# Nanobody design against a Listeria ArsD family protein

The target is an arsenic metallochaperone ArsD family protein from Listeria.

Target sequence: MIEITYFCLMNEQNENVEVMKSFMNTDFQEEYLKFYGKKVDMKLFAMEDSIEPFVENKKVYTELKLHGIKSLPILIVNNKLVAKEHFALVKILPEYLGNGLSIQSEE

Starting nanobody, numbered sequentially along the chain: QVQLVESGGGLVQPGGRLRLSCAASGFTGKIIEMQWYRQSPGTERELVAAILVPLDITDYGDSVKGRFTISRDNAKTTVYLEMNSLKPEDTATYYCSALDRFGTYWGRGTQVTVSS

Folding the sequences together gives this model.
């Protein structure tokens, strides 16, 4: 199973938020499980909606304590902080979901 | 009709103290962060202090760390700046800002003058 969680400020809208929303489509997650046999859990948490996810993730909370809101956005994959502040999801996500996010046939 | 109203500015002697207040009203959502900035004529606007409201996590500019304290009223959306050991270089217009889900808002500022 792959857990991907994107922590952000919603009013700092950018390409990353749109990319996360695209992957959070239930059809994608169901199709990924169907074709790759792996469950993917993708979530976006905006601080404006709820603070609780930011407190519950110790790595995220530590970043907020040390550097405040400028730590955001933060990307967590399988409970590991893999990127913060300045990154492009389109470059990072294929490394975790597979280079063939667009379908690779099994033979 | 979001409003941020600063108060508490004035004239004070070096070594003195002041307490600034920023009253927030008209917000329909939760305020995420509140900040104090200052600006003197001919200078860039400078971050003084910030508070991440839900968690009360604070941060300070290097020039005021140890002398200024940001805090808030737990029952209201009012933020304070306690300014101690004031110096002539603290002379500036102090601005309050707030962040919610719709954007960043600014107050009109309050003048602080530190002079003999």
């Amino acid at each position: 199973m792959i857990e991907i969680t994107y922590f952000c400020l919603m009013n700092e809208q950018n390409e990353n938020v749109e990319v996360m929303k695209s992957f959070m489509n239930t059809d994608f997650q169901e199709e990924y499980l169907k074709f790759y046999g792996k469950k993917v859990d993708m979530k976006l948490f905006a601080m404006e909606d709820s603070i609780e996810p930011f407190v519950e993730n110790k790595k995220v909370y530590t970043e907020l304590k040390l550097h405040g809101i400028k730590s955001l956005p933060i990307l967590i994959v399988n409970n590991k902080l893999v990127a913060k502040e300045h990154f492009a999801l389109v470059k990072i996500l294929p490394e975790y979901l597979g280079n063939g996010l667009s379908i690779q046939s099994e033979e | 009709q979001v409003q941020l109203v600063e108060s508490g500015g004035g004239l004070v002697q070096p070594g003195g103290r002041l307490r600034l207040s920023c009253a927030a009203s008209g917000f329909t959502g939760k305020i995420i962060e509140m900040q104090w900035y200052r600006q003197s004529p001919g200078t860039e606007r400078e971050l003084v202090a910030a508070i991440l409201v839900p968690l009360d996590i604070t941060d300070y500019g290097d020039s005021v760390k140890g002398r200024f304290t940001i805090s808030r009223d737990n029952a209201k959306t009012t933020v304070y700046l306690e300014m101690n050991s004031l110096k002539p270089e603290d002379t500036a217009t102090y601005y309050c800002s707030a962040l919610d889900r719709f954007g960043t808002y600014w107050g009109r500022g309050t003048q602080v003058t530190v002079s003999s």

All structures and effects described here come from computation, and none has been measured by experiment.

1. What does I32V, in the nanobody's CDR1, do to binding? It is predicted to weaken it. Valine keeps isoleucine's branched shape with one carbon fewer. Neither this design nor the starting nanobody has a reliable position on the target, so the comparison is tentative and contacts cannot explain it. The starting sequence remains the incumbent, the best design so far.

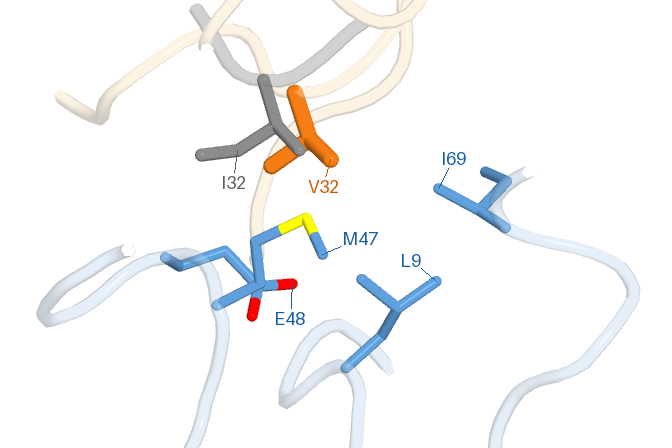
I32V near target Leu9, Met47, Glu48 and Ile69, with the old side chain gray, the new one orange and target residues blue. Throughout, dashed lines are the polar contacts of just the one model drawn; the description keeps to bonds found in a majority of the models.

2. How does D100E+R101F, in CDR3, compare with the incumbent? Weaker binding is predicted. One mutation lengthens an acidic side chain, and the other replaces a positive charge with an aromatic ring. The docking stays uncertain, and their effects cannot be separated.

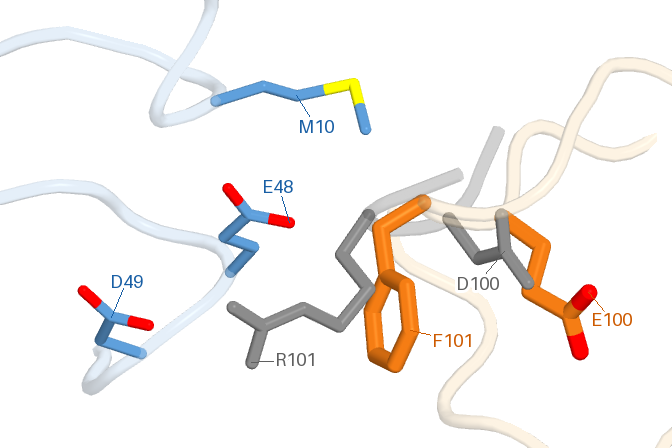
D100E+R101F with target Met10, Glu48 and Asp49.

3. What follows from L55Y in CDR2? This mutation is predicted to weaken binding and is dropped. Tyrosine is larger and more polar than leucine, but without a settled complex there is no telling which property matters.

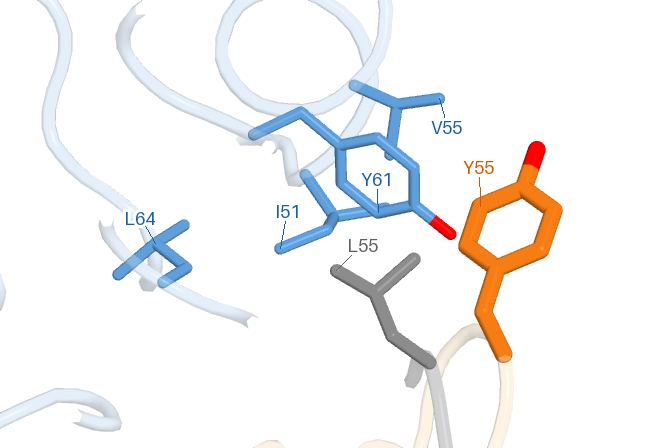
L55Y with target Ile51, Val55, Tyr61 and Leu64.

4. What happens when CDR1 and CDR3 change together in I32V+R101Q? The pair is predicted to weaken binding. Glutamine keeps position 101 polar while removing its charge. The placement is still unreliable, and since I32V also lost ground alone, the glutamine cannot be singled out.

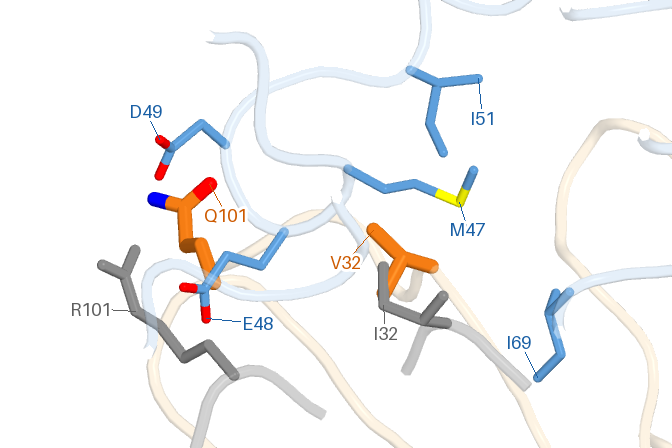
I32V+R101Q with target Met47, Glu48, Asp49, Ile51 and Ile69.

5. How does G103H, in CDR3, fare? The prediction is for weaker binding. Replacing glycine adds bulk and restricts the backbone, which might alter the loop, but no dependable contacts are available to test that idea.

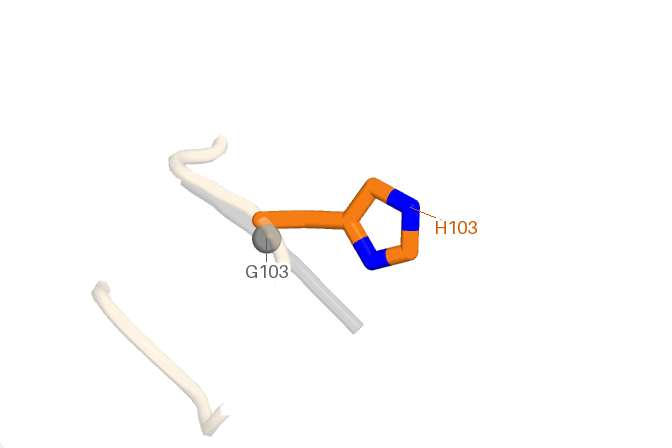
G103H, with the old binder laid onto the new pose and no target residue close enough to be drawn.

6. What is the effect of I32L+L52F, spanning CDR1 and CDR2? Together they are predicted to weaken binding. Both positions stay hydrophobic, with the branch point moved at 32 and a ring added at 52. The nanobody still finds no convincing fit, so the cause is unclear.

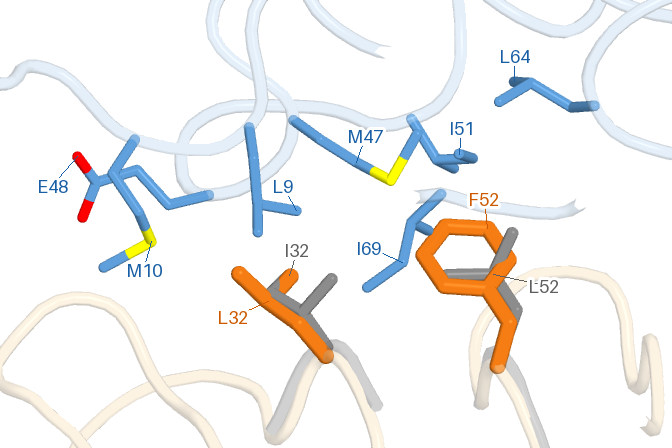
I32L+L52F with target Leu9, Met47, Ile51, Leu64 and Ile69.

7. Where does L55D+L99I leave the nanobody? It is predicted to bind more weakly. CDR2 trades a hydrophobic side chain for a charged one, while CDR3 receives an isomer of leucine. With the docking unresolved, neither mutation can be tied to the loss.

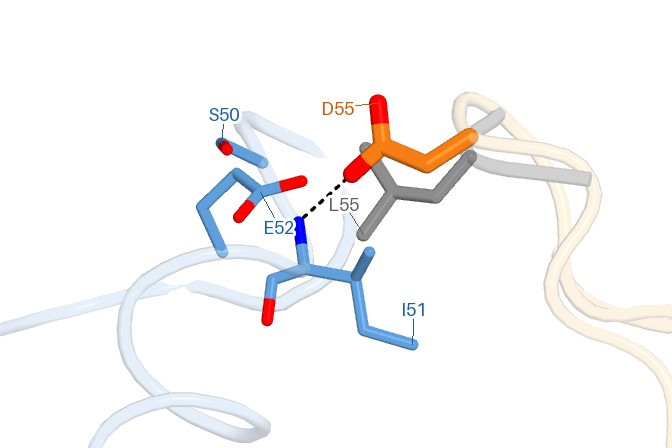
L55D near target Ser50, Ile51 and Glu52, with the old binder laid onto the new pose.

8. What about P54A+L99I, also in CDR2 and CDR3? This combination is predicted to weaken binding. Alanine removes proline's constraint on the backbone, but no trustworthy interface shows the consequence. L99I has appeared only in pairs, so its own effect is unknown.

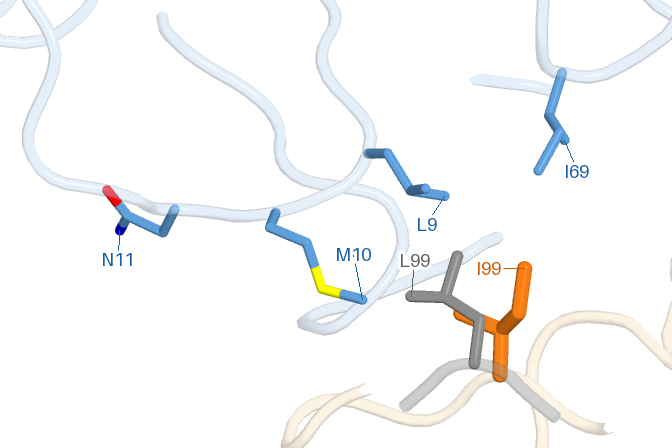
L99I with target Leu9, Met10, Asn11 and Ile69.

9. What does R101F+G103T, within CDR3, do? It is predicted to weaken binding, and the starting sequence stays the incumbent. The loop loses a positive charge and a flexible glycine. Like the earlier comparisons, this one involves uncertain placements and offers no structural explanation.

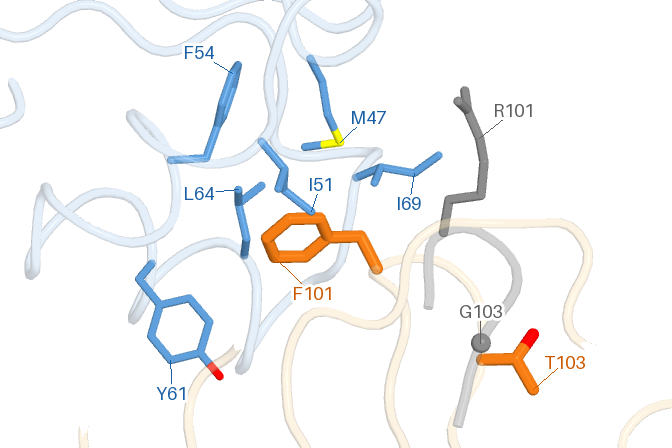
R101F+G103T near target Met47, Ile51, Phe54 and Tyr61, with the old binder laid onto the new pose.

10. How does I57F, in CDR2, change things? It is predicted to strengthen binding greatly and becomes the incumbent. The nanobody now adopts a well-defined position, with its Phe57 resting against the target's helical residues Tyr61, Leu64 and Lys65. An aromatic ring, a leucine and the hydrocarbon stem of a lysine together offer a nonpolar surface. The broad phenyl ring probably covers it better than isoleucine can, anchoring the loop.

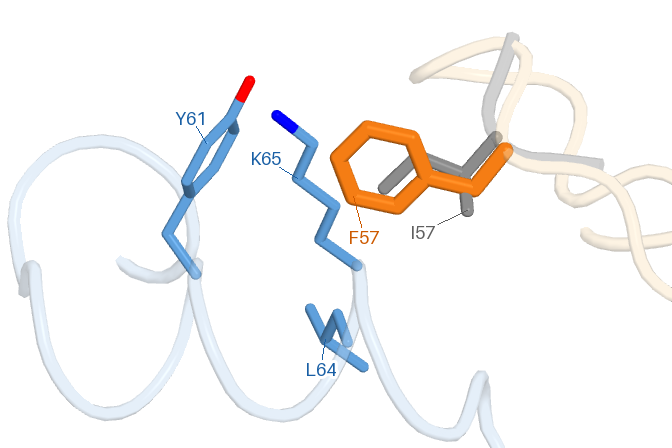
I57F with target Tyr61, Leu64 and Lys65.

11. With that design as the base, what does F57Y do? It is predicted to weaken binding sharply. Phe57 lay against target Tyr61, Leu64 and Lys65, whereas with Tyr57 the defined binding position disappears. The only addition is a hydroxyl, which may lack room or a hydrogen-bonding partner. An aromatic ring alone is evidently not enough, and Phe57 stays.

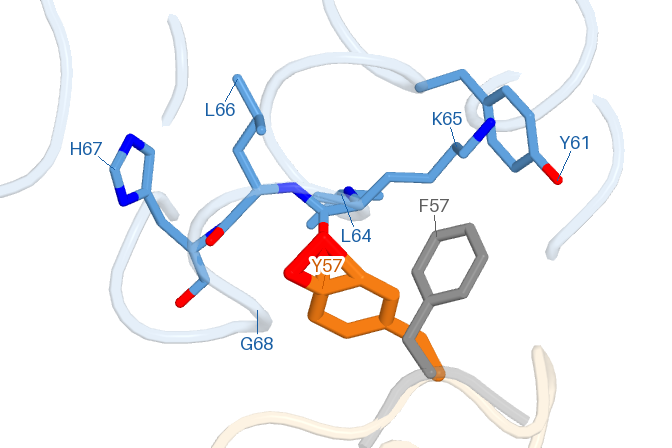
F57Y with target Tyr61, Leu64, Lys65, His67 and Gly68.

12. What is the result of E33Y in CDR1? Much weaker binding is predicted, so the incumbent stands. The nanobody's Glu33 touches target Ile69, and Tyr33 does the same. Elsewhere, nanobody Leu55 gains contact with target Val55, and nanobody Leu99 settles against target Leu9. These contacts do not explain the loss, and they show that added contacts need not mean a better design.

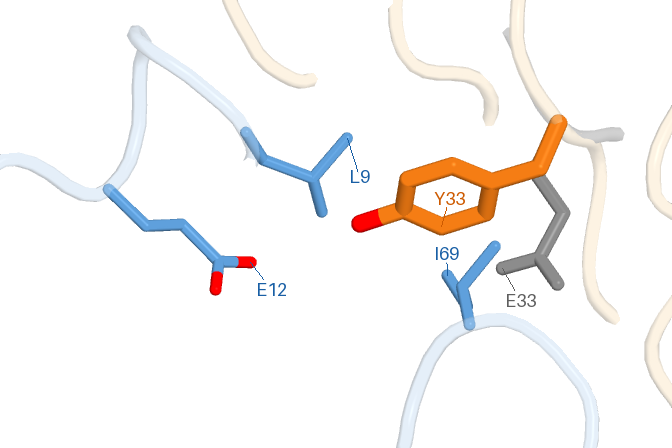
E33Y with target Leu9, Glu12 and Ile69.

13. How does the incumbent respond to P54F in CDR2? The mutation is predicted to weaken binding severely. The nanobody's Pro54 sits against target Ile51, but with Phe54 the complex can no longer be modelled reliably. Proline is compact and restrains the backbone, so a large ring may crowd the target helix or change the loop that carries Phe57. Pro54 is retained.

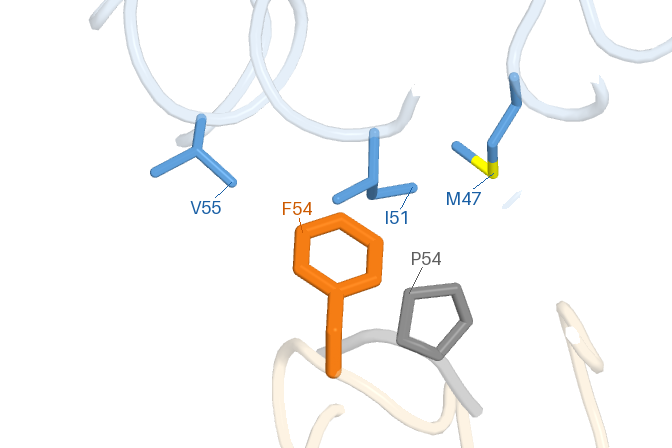
P54F with target Met47, Ile51 and Val55.

14. What comes of K30D+D100F, in CDR1 and CDR3? The pair is predicted to weaken binding and is discarded. Nanobody Lys30 grazes target Asp49, while Asp30 has no lasting contact. At position 100, phenylalanine only brushes target Asn11, as aspartate did. Putting a negative charge near Asp49 may be unfavorable, and the new ring seems to gain little, but neither mutation is tested alone.

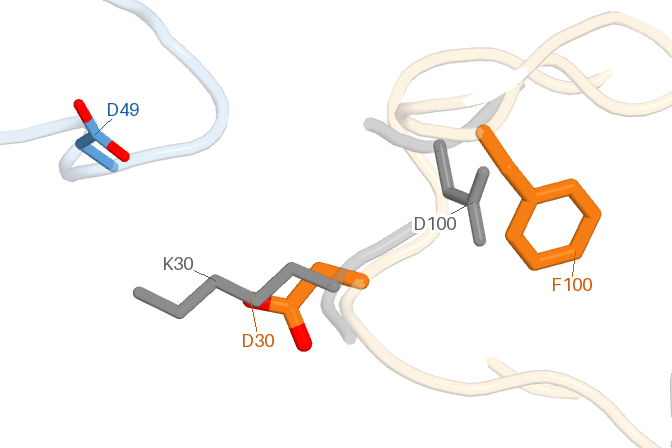
D100F+K30D with target Asp49.

15. How does L52I+L99Y, in CDR2 and CDR3, compare? It is predicted to strengthen binding and becomes the incumbent. Nanobody Leu99 made only glancing contact with target Leu9, Asn11 and Ile69. Tyr99 lies against Leu9, Asn11 and Glu48, and hydrogen-bonds to Glu48 and the backbone of Asn11. Tyrosine plausibly suits this mixed patch because it combines a nonpolar ring with a polar tip. Nanobody Ile52 keeps leucine's contacts with target Leu64 and Ile69 but exchanges Met47 for Gly68, and nanobody Leu55 loses touch with target Tyr61. The hydrogen bonds are an appealing explanation, although the gain belongs to the pair.

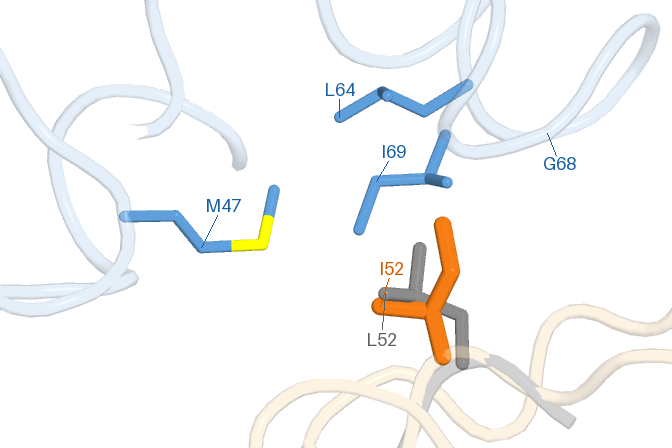
L52I with target Met47, Leu64, Gly68 and Ile69.

16. On this background, what does E33Y+D59Q, in CDR1 and CDR2, do? Stronger binding is predicted, and both mutations are kept. Nanobody Tyr33 preserves the contact Glu33 had with target Ile69 and adds a hydrogen bond to Glu12, which nanobody Tyr99 now also touches. At position 59, aspartate's salt bridge to target Lys70 gives way to glutamine resting against His67 and Gly68. E33Y was strongly unfavorable by itself in design 12, where it made no bond to Glu12. Its value therefore seems to depend on its surroundings, perhaps Gln59 or the Ile52 and Tyr99 added since, and neither new mutation can take the credit alone.

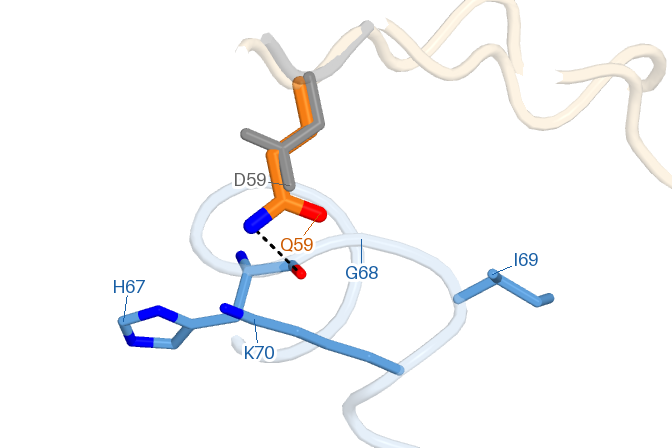
D59Q with target His67, Gly68, Ile69 and Lys70.

Design 16 is the best overall. It carries E33Y+L52I+I57F+D59Q+L99Y, has a confidently modelled interface, and is predicted to bind far more strongly than the starting nanobody.

Final sequence: QVQLVESGGGLVQPGGRLRLSCAASGFTGKIIYMQWYRQSPGTERELVAAIIVPLDFTQYGDSVKGRFTISRDNAKTTVYLEMNSLKPEDTATYYCSAYDRFGTYWGRGTQVTVSS

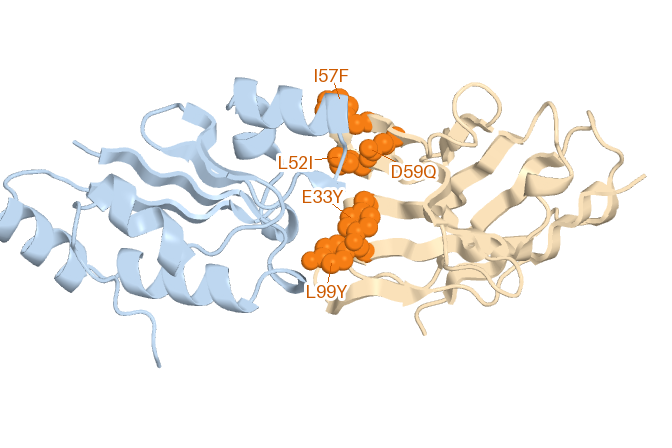
The whole final complex, with the target pale blue, the binder pale orange and side chains that differ from the start shown as orange spheres.

Against this target, the predictions favor a largely hydrophobic CDR2. The clearest preference is for phenylalanine at nanobody position 57, against target Tyr61, Leu64 and Lys65. Around it, compact Pro54 and aliphatic Leu55 meet target Ile51, branched Ile52 covers target Leu64, Gly68 and Ile69, and neutral Gln59 lies by target His67 and Gly68. From CDR1, Ile32 adds contact with target Met47 and Glu48.

At the more polar patch of target Asn11, Glu12 and Glu48, the predictions favor hydrogen-bonding residues. The nanobody's Tyr99 bonds to Glu48 and the Asn11 backbone, its Tyr33 bonds to Glu12, and its Arg101 lies against Glu48 while bonding to Asn11 through its own backbone. The two tyrosines are supported only in combination with Ile52 and Gln59.

The predictions argue most strongly against tyrosine at nanobody position 57, phenylalanine at 54, and Tyr33 without its accompanying mutations. They also disfavor Asp30 paired with Phe100. The losses seen before Phe57 was introduced are weaker guidance, because those designs had no reliable position on the target.